A phenylalanine on a helix of HEPN domain-containing protein, with a histidine right beside it, sits in the middle of the site studied here. The binder is a 64-residue minibinder with two helices joined by a long, acidic loop. Every structure and outcome below reflects how a prediction model sees the interface, and none was measured in a lab.

Target sequence: MVDSSRYEDWLKMAQKDLRGAKILFEAAGTEELVAFHCQQAVEKYLKAFLIKETGMLHGGHYLMGLLKKCYKINPDFEKFTNHIAYLNSFYIETRYPSSEGLVVEEEDAKKCIEYASEVLAYIF

Starting binder: MNAREIIAVLEYFRRRFEEMEEEEDDGDDDDDEDDEYTSFPRELLIRLLERVRRAAEEEEGEGQ

Predicted structure:
């Protein structure tokens, strides 16, 4: 039962990532960081759910893998498949300098915020 | 845009990157690769922080 009492701390960190991303979005040139921290918010949120339900921290950064674990416990999480796929689609842009013109546009960052907000709004 | 608020957020995220590197002693999975995993976002963050700090100093220090 490692970290099962700490899931609330993970939720708080997830909310801080999302709030920070929303604030950064107001400044020019932040789109990749905004997308990255939206991904981090959702990652921490999913890990919080898994800690609460299993008593264990589930590692890794693969959002779809984390979602699948959540879905196996509570099938209602399937409704976030498109949210997670969208957020995950910017994984390369947020971790490598763009080499093929792949960048996070302002509208993309805005959608990352919307989708992460919808996920984190689900109370478990 | 509130430069002070943006700076506070960037400083918070910078600390989180550093803590991810320092908290590897209780993780056995791939989280201990965070410096490579976060190196590009961290570089972007540092550049943005320097830019926003410089802009905020020009607004406060000169009264432009």
């Amino acid at each position: 039962m490692v970290d099962s009492s700490r899931y609330e701390d993970w939720l708080k960190m997830a909310q801080k990532d999302l709030r920070g991303a929303k604030i950064l979005f107001e400044a020019a040139g932040t789109e990749e960081l905004v997308a990255f921290h939206c991904q981090q918010a959702v990652e921490k949120y999913l890990k919080a759910f898994l800690i609460k339900e299993t008593g264990m921290l589930h590692g890794g950064h693969y959002l779809m893998g984390l979602l699948k674990k959540c879905y196996k416990i509570n099938p209602d999480f399937e409704k976030f498949t498109n949210h997670i796929a969208y957020l995950n689609s910017f994984y390369i842009e947020t971790r490598y300098p763009s080499s093929e013109g792949l960048v996070v546009e302002e509208e993309d960052a805005k959608k990352c915020i919307e989708y992460a907000s919808e996920v984190l709004a689900y109370i478990f | 845009m509130n430069a002070r608020e943006i700076i506070a957020v960037l400083e918070y995220f910078r600390r989180r990157f550093e803590e991810m590197e320092e908290e590897e002693d209780d993780g056995d999975d791939d989280d201990d690769e965070d410096d490579e995993y976060t190196s590009f976002p961290r570089e972007l963050l540092i550049r943005l922080l320097e830019r926003v700090r410089r802009a905020a100093e020009e607004e406060e220090g000169e009264g432009q």

Each mutant is made from the best design so far, called the parent sequence, and is compared with it.

## E33A

The binder's E33 lies in the acidic loop and makes no steady contact with the target. What happens when E33A trims it to alanine?

The mutant is superior by the score, and the edit is carried forward. A33 has no steady partner either, so the contacts do not explain the gain.

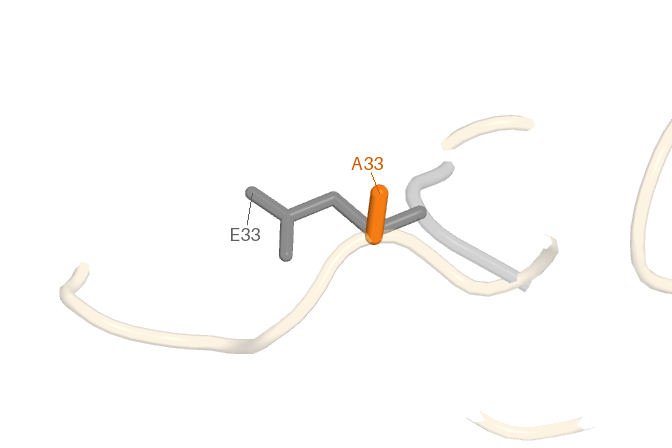
E33A, with no target residue near enough to draw; in close-ups the old side chain is gray, the new one orange and target residues blue. These views use one predicted model apiece and draw its polar contacts as dashes; the description keeps to bonds found in a majority of the models.

## F40W

In the binder's second helix, F40 rests against target R95, Y96 and P97. How does F40W, with its larger ring system, compare?

It underperforms badly in silico, and the model cannot place it with confidence. The rigid indole may be too bulky for this stretch of the target.

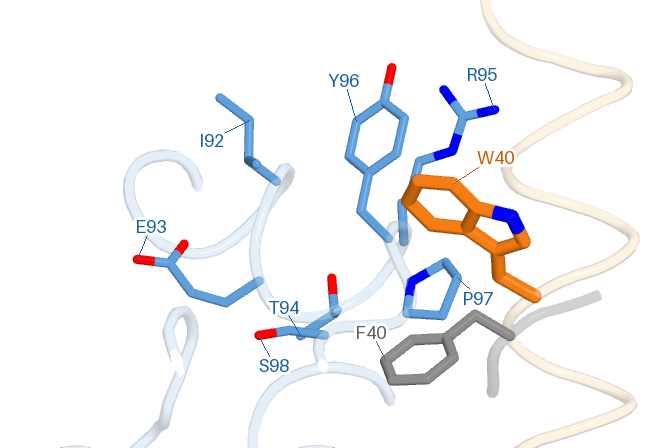
F40W laid onto the parent's pose, near target R95, Y96 and P97.

## Y37N

The binder's loop residue Y37 lies against target F36, Q40, H61 and R95 and hydrogen-bonds to that Q40. What does the small, polar asparagine of Y37N do here?

By the model, this mutant is less likely to bind, and its pose is uncertain. Asparagine can form hydrogen bonds, but probably lacks the reach and broad face to span these neighbors.

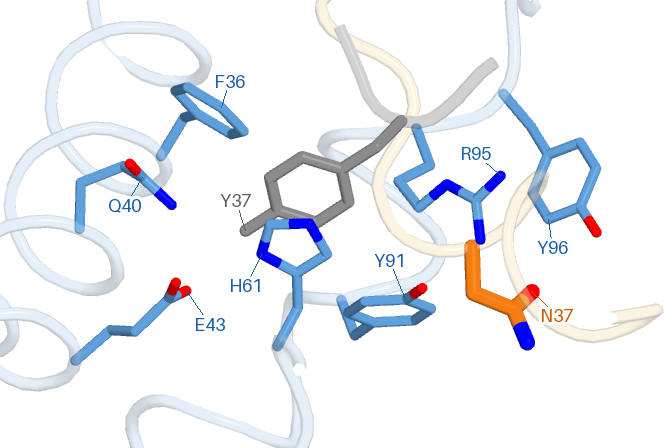
Y37N laid onto the parent's pose, among target F36, Q40, H61 and R95.

## I6R

On the binder's first helix, I6 only grazes target I23, L24 and A27. How does the long, charged side chain of I6R fare?

The mutant is far inferior by the score, with no reliable placement. Those target residues are all nonpolar, so the likely problem is a charge with nothing to pair with.

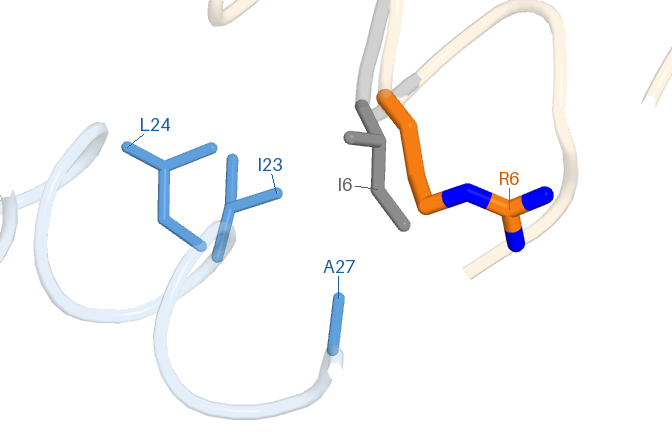
I6R laid onto the parent's pose, beside target I23, L24 and A27.

## R51M

From the second helix, binder R51 hydrogen-bonds to the backbone of target A28. R51M substitutes a long, uncharged side chain. What follows?

Binding becomes much less likely, by the model, which settles on no dependable pose. Methionine's side chain cannot donate a hydrogen bond, which suggests that this link helps hold the helix in place.

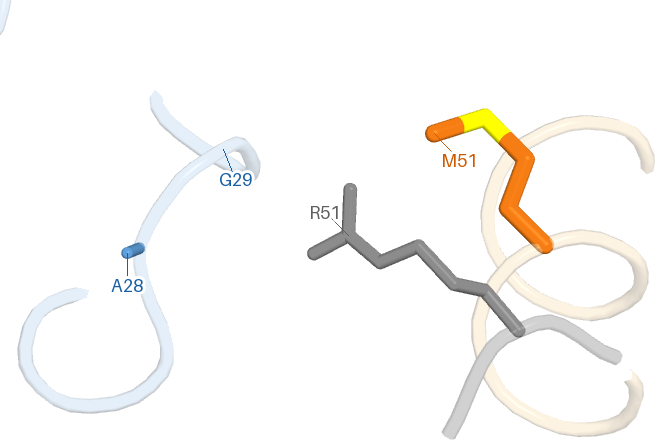
R51M next to target A28 and G29.

## Y37E

Y37E puts glutamate in place of the binder tyrosine that touches target F36, Q40, H61 and R95 and bonds to Q40. How is an acid received?

This mutant falls far below the parent sequence by the score and cannot be positioned confidently. Glutamate might have paired with target R95, but it gives up the ring's packing and may be repelled by nearby target E43.

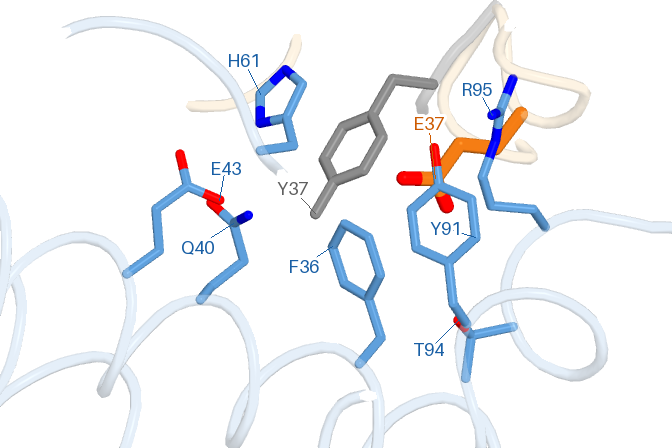
Y37E laid onto the parent's pose, with target F36, Q40, E43, H61 and R95.

## D32H

The binder's D32, in the loop, forms a salt bridge with target R95. What does D32H change?

The mutant underperforms in silico. H32 keeps no steady contact with the target, though this edit alone cannot tell us whether the cost comes from the lost bridge or from histidine's own fit.

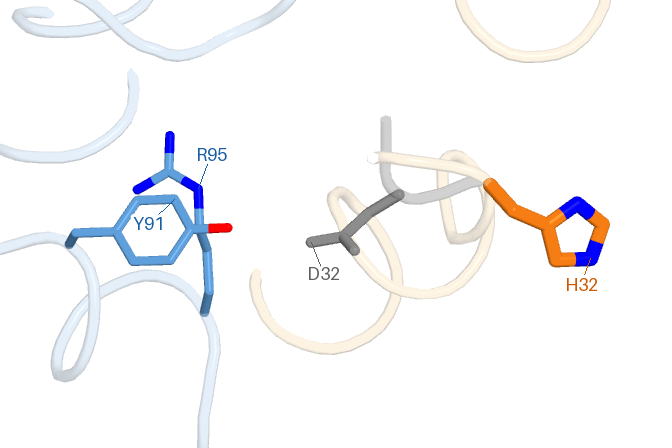
D32H near target Y91 and R95.

## R16W

Binder R16, in the first helix, brushes target M13 and K44. What comes of placing a large aromatic there with R16W?

The model rates the mutant much less likely to bind and finds no trustworthy arrangement. Such light contacts hardly explain the drop, although a rigid ring may crowd a spot that flexible arginine can adapt to.

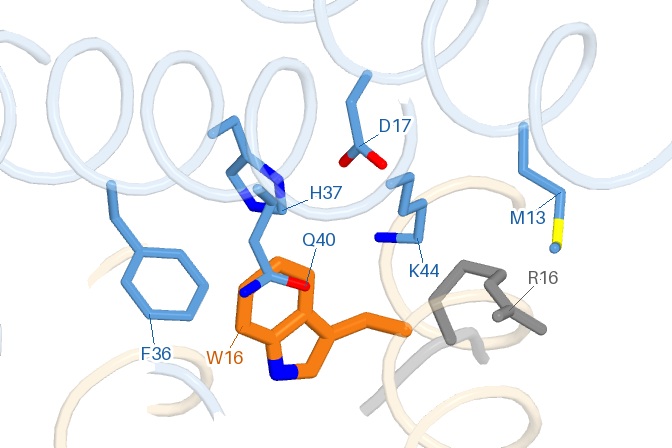
R16W laid onto the parent's pose, near target M13, D17 and K44.

## F13H+P41L

Binder F13, in the first helix, sits against target D17, G20, L24 and H37, while binder P41, in the second, meets target F36. How does F13H+P41L compare?

The pair is far inferior by the score, and the pose is unresolved. Histidine brings polarity to the hollow over target G20, and leucine alters both bulk and backbone freedom beside target F36. Either edit, or both, could be responsible.

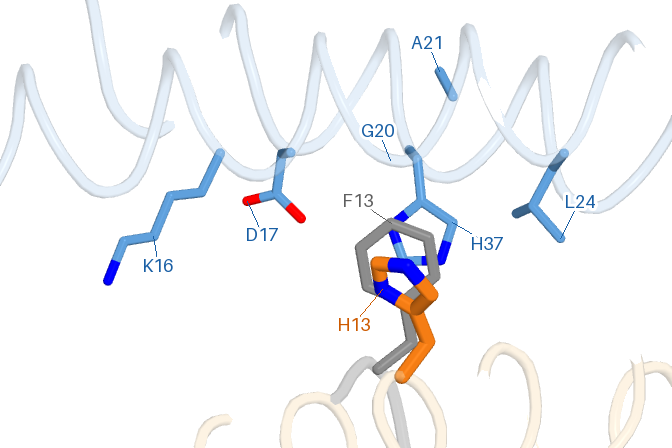
F13H beside target D17, G20, L24 and H37.

## Y37Q

Glutamine is neutral and longer than asparagine. What happens when Y37Q sets it in the binder tyrosine's place, against target F36, Q40, H61 and R95?

It underperforms by a wide margin in silico, again without a credible pose. Both amides and an acid have now lost ground here, pointing to the missing ring as the shared cause.

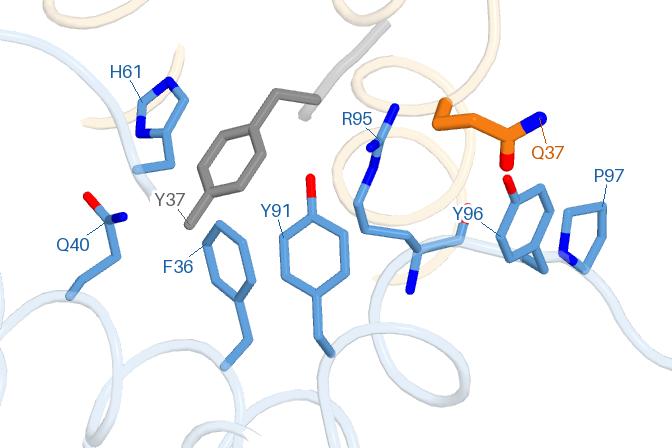
Y37Q laid onto the parent's pose, among target F36, Q40, H61 and R95.

## D32Q

D32Q exchanges the binder aspartate that pairs with target R95 for a neutral amide. Where does this leave the design?

It is about level by the score, and the parent sequence stays. Q32 only skims target H61 and R95. The salt bridge thus seems dispensable, and the earlier loss probably owes more to histidine itself.

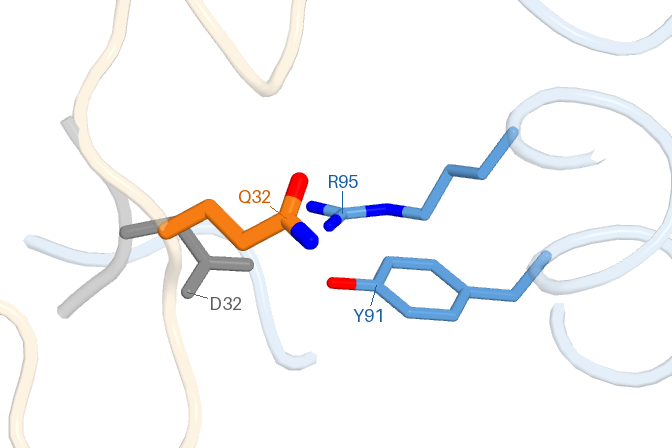
D32Q near target Y91 and R95.

## F40R

Binder F40 still leans on target R95, Y96 and P97. What is the effect of F40R, which trades the ring for a flexible, positive side chain?

The mutant outperforms in silico and becomes the parent sequence. R40 forms a salt bridge with target E32 while staying against target R95 and P97. Arginine apparently keeps useful packing and reaches a charge that neither phenylalanine nor tryptophan can pair with.

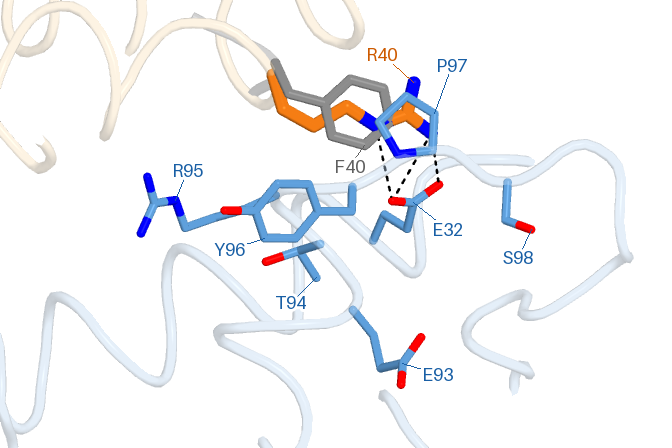
F40R with target E32, R95, Y96 and P97.

## L48D

In the second helix, binder L48 rests on target T30. How does the short, acidic side chain of L48D compare?

By the score, it is inferior. D48 touches target G29 and T30 and hydrogen-bonds to that threonine's side chain and backbone. Elsewhere, binder M1 gains target I23 and binder L44 gains target T30, while binder F13 loses target D17. The new bonds probably do not repay the cost of partly burying a charge.

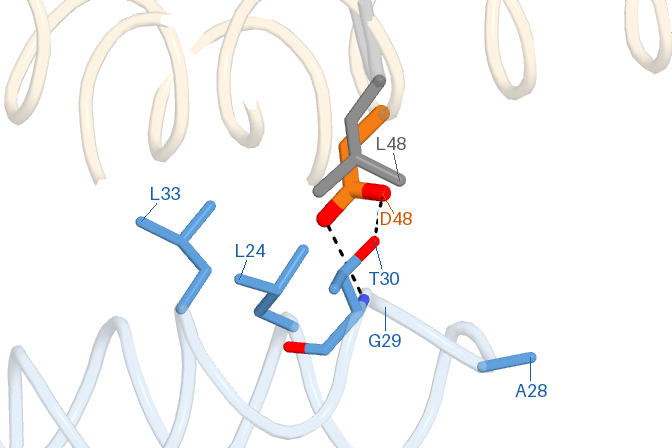
L48D near target G29, T30 and L33.

## F17Y

The binder's F17, in the first helix, lies against target F36 and H37. F17Y adds a hydroxyl to its ring. What difference does that make?

This mutant is more likely to bind, by the model, and the edit is kept. Y17 retains the packing and adds a hydrogen bond to target H37. The gain plausibly comes from supplying a polar partner without sacrificing the ring.

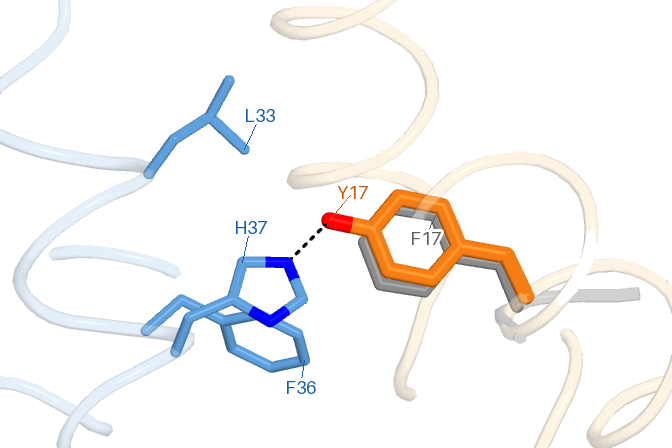
F17Y beside target L33, F36 and H37.

## A3P+R40F

Binder A3, early in the first helix, has no steady target contact, and binder R40 pairs with target E32. What does A3P+R40F do?

It is far inferior by the score. P3 has no steady partner, F40 just grazes target Y91, and the binder shifts. Its L45, L48 and V52 pick up target F36, L33 and T30, respectively. However, binder Y37 loses target F36 and its bond to target Q40, and binder D34 loses a bond to target H61. The missing salt bridge is a likely contributor, but the proline's share cannot be separated.

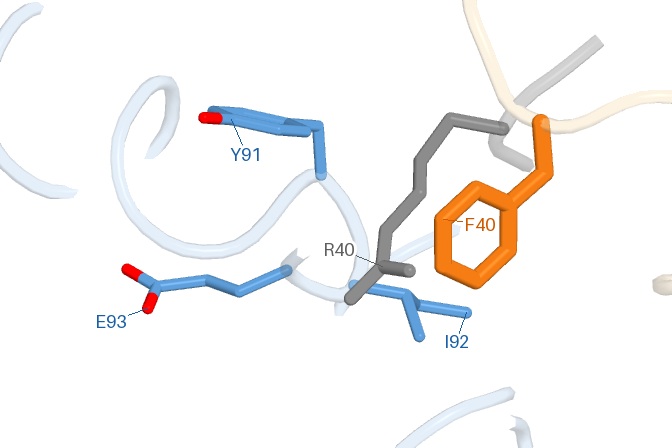
R40F near target Y91, I92 and E93, with the old binder laid onto the new pose.

## Y37R

Binder Y37 now touches target F36, H61 and Y91 and hydrogen-bonds to target Q40. How does arginine, with its flat, charged tip, perform in Y37R?

The mutant underperforms in silico. R37 forms a salt bridge with target E43 and both packs against and hydrogen-bonds to target H61 and Y91. Yet the contacts with target F36 and Q40 are gone, and they may matter more than the new polar links.

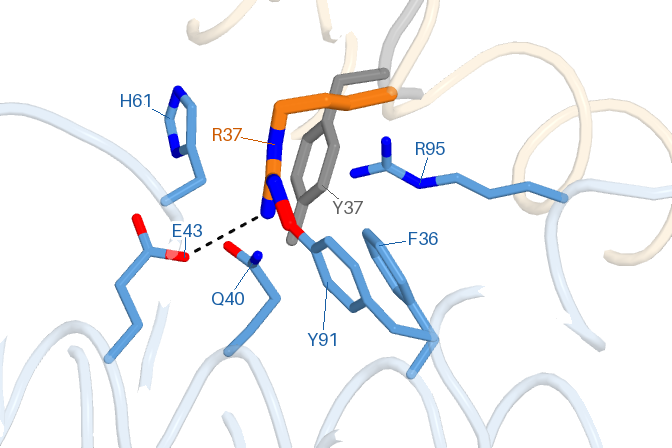
Y37R among target F36, Q40, E43, H61 and Y91.

## M1S+E36R

At the binder's N-terminus, M1 lightly touches target E26, while the binder's loop residue E36 has no steady partner. How does M1S+E36R fare?

The model judges it more likely to bind, and both edits are carried forward. S1 still only brushes target E26, R36 grazes target R95, and binder D34 loses its hydrogen bond to target H61. These contacts offer no clear explanation, and neither edit can be credited alone.

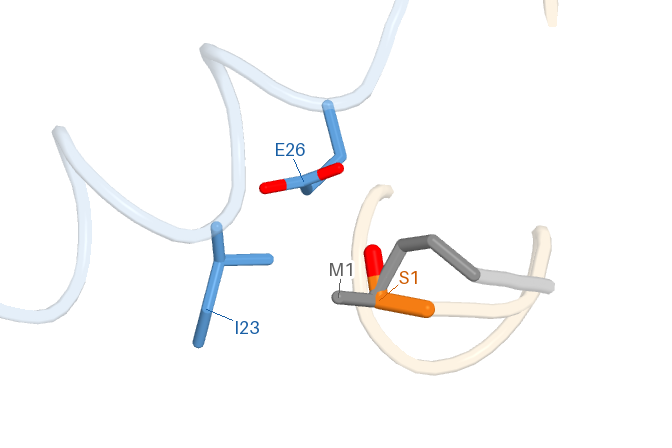
M1S near target I23 and E26.

## D34R

The binder's D34, in the loop, now has no steady target contact. What does reversing its charge with D34R bring?

The mutant roughly ties in silico, so the parent sequence is retained. R34 also finds no lasting partner, which may be why its charge matters little.

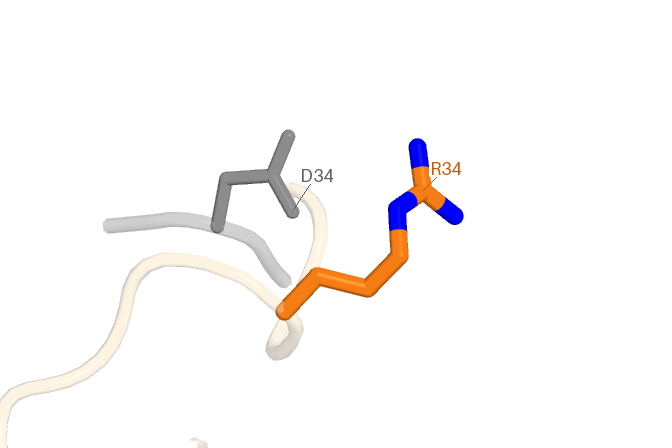
D34R with the old binder laid onto the new pose and no target residue near enough to draw.

## L48D on a different parent

Binder L48 still rests on target T30, but the parent sequence has since gained F17Y and M1S+E36R. How does L48D behave in this setting?

Once more it is inferior by the score. D48 lies against target L33, and the binder moves. Its I6, Y37 and L45 gain target A27, I92 and F36, respectively, but its Y37 loses target F36 and Q40, and its R40 loses the bridge to target E32. Two losses with different contacts suggest that aspartate itself suits this spot poorly.

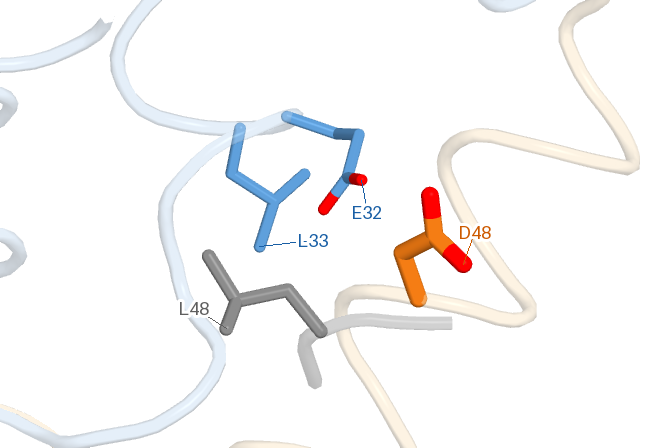
L48D near target E32 and L33, with the old binder laid onto the new pose.

## What this target wants

The best design carries M1S+F17Y+E33A+E36R+F40R. It far outperforms the starting binder in silico, and its interface is predicted with confidence.

Final binder: SNAREIIAVLEYFRRRYEEMEEEEDDGDDDDDADDRYTSRPRELLIRLLERVRRAAEEEEGEGQ

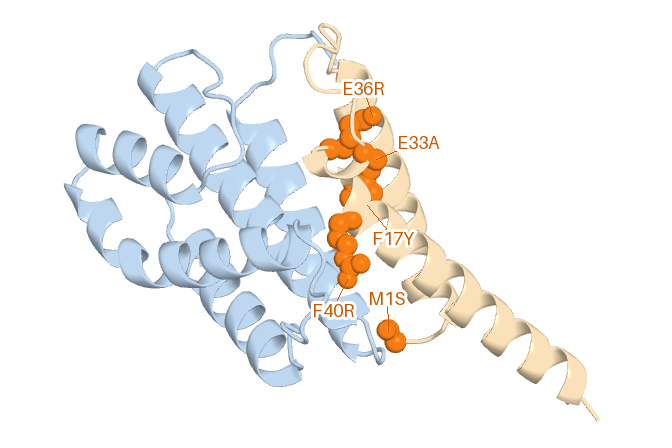
The final complex, with the target pale blue, the binder pale orange and side chains that differ from the start as orange spheres.

Along the first helix, the predictions favor nonpolar coverage of target G20, I23 and L24, supplied by binder V9, L10 and F13, with binder E5 and Y12 resting on target I23 and K16. Binder position 17 is best served by a tyrosine that packs against target F36 and H37 and bonds to the histidine. In the loop, tyrosine at binder position 37 beats every replacement tried, touching target F36, Q40, H61 and Y91 and bonding to target Q40 and E43.

On the second helix, they favor arginine at binder position 40, paired with target E32, and at 51, bonded to the backbone of target A28. Between these, binder P41, L44 and L48 provide nonpolar packing on target F36, L33 and T30.

The predictions argue against arginine at binder position 6, tryptophan at 16 or 40, histidine at 32, methionine at 51 and aspartate at 48. Binder positions 32 and 34 tolerate glutamine and arginine, respectively. In these models, new polar bonds tend to pay off when the existing packing largely survives.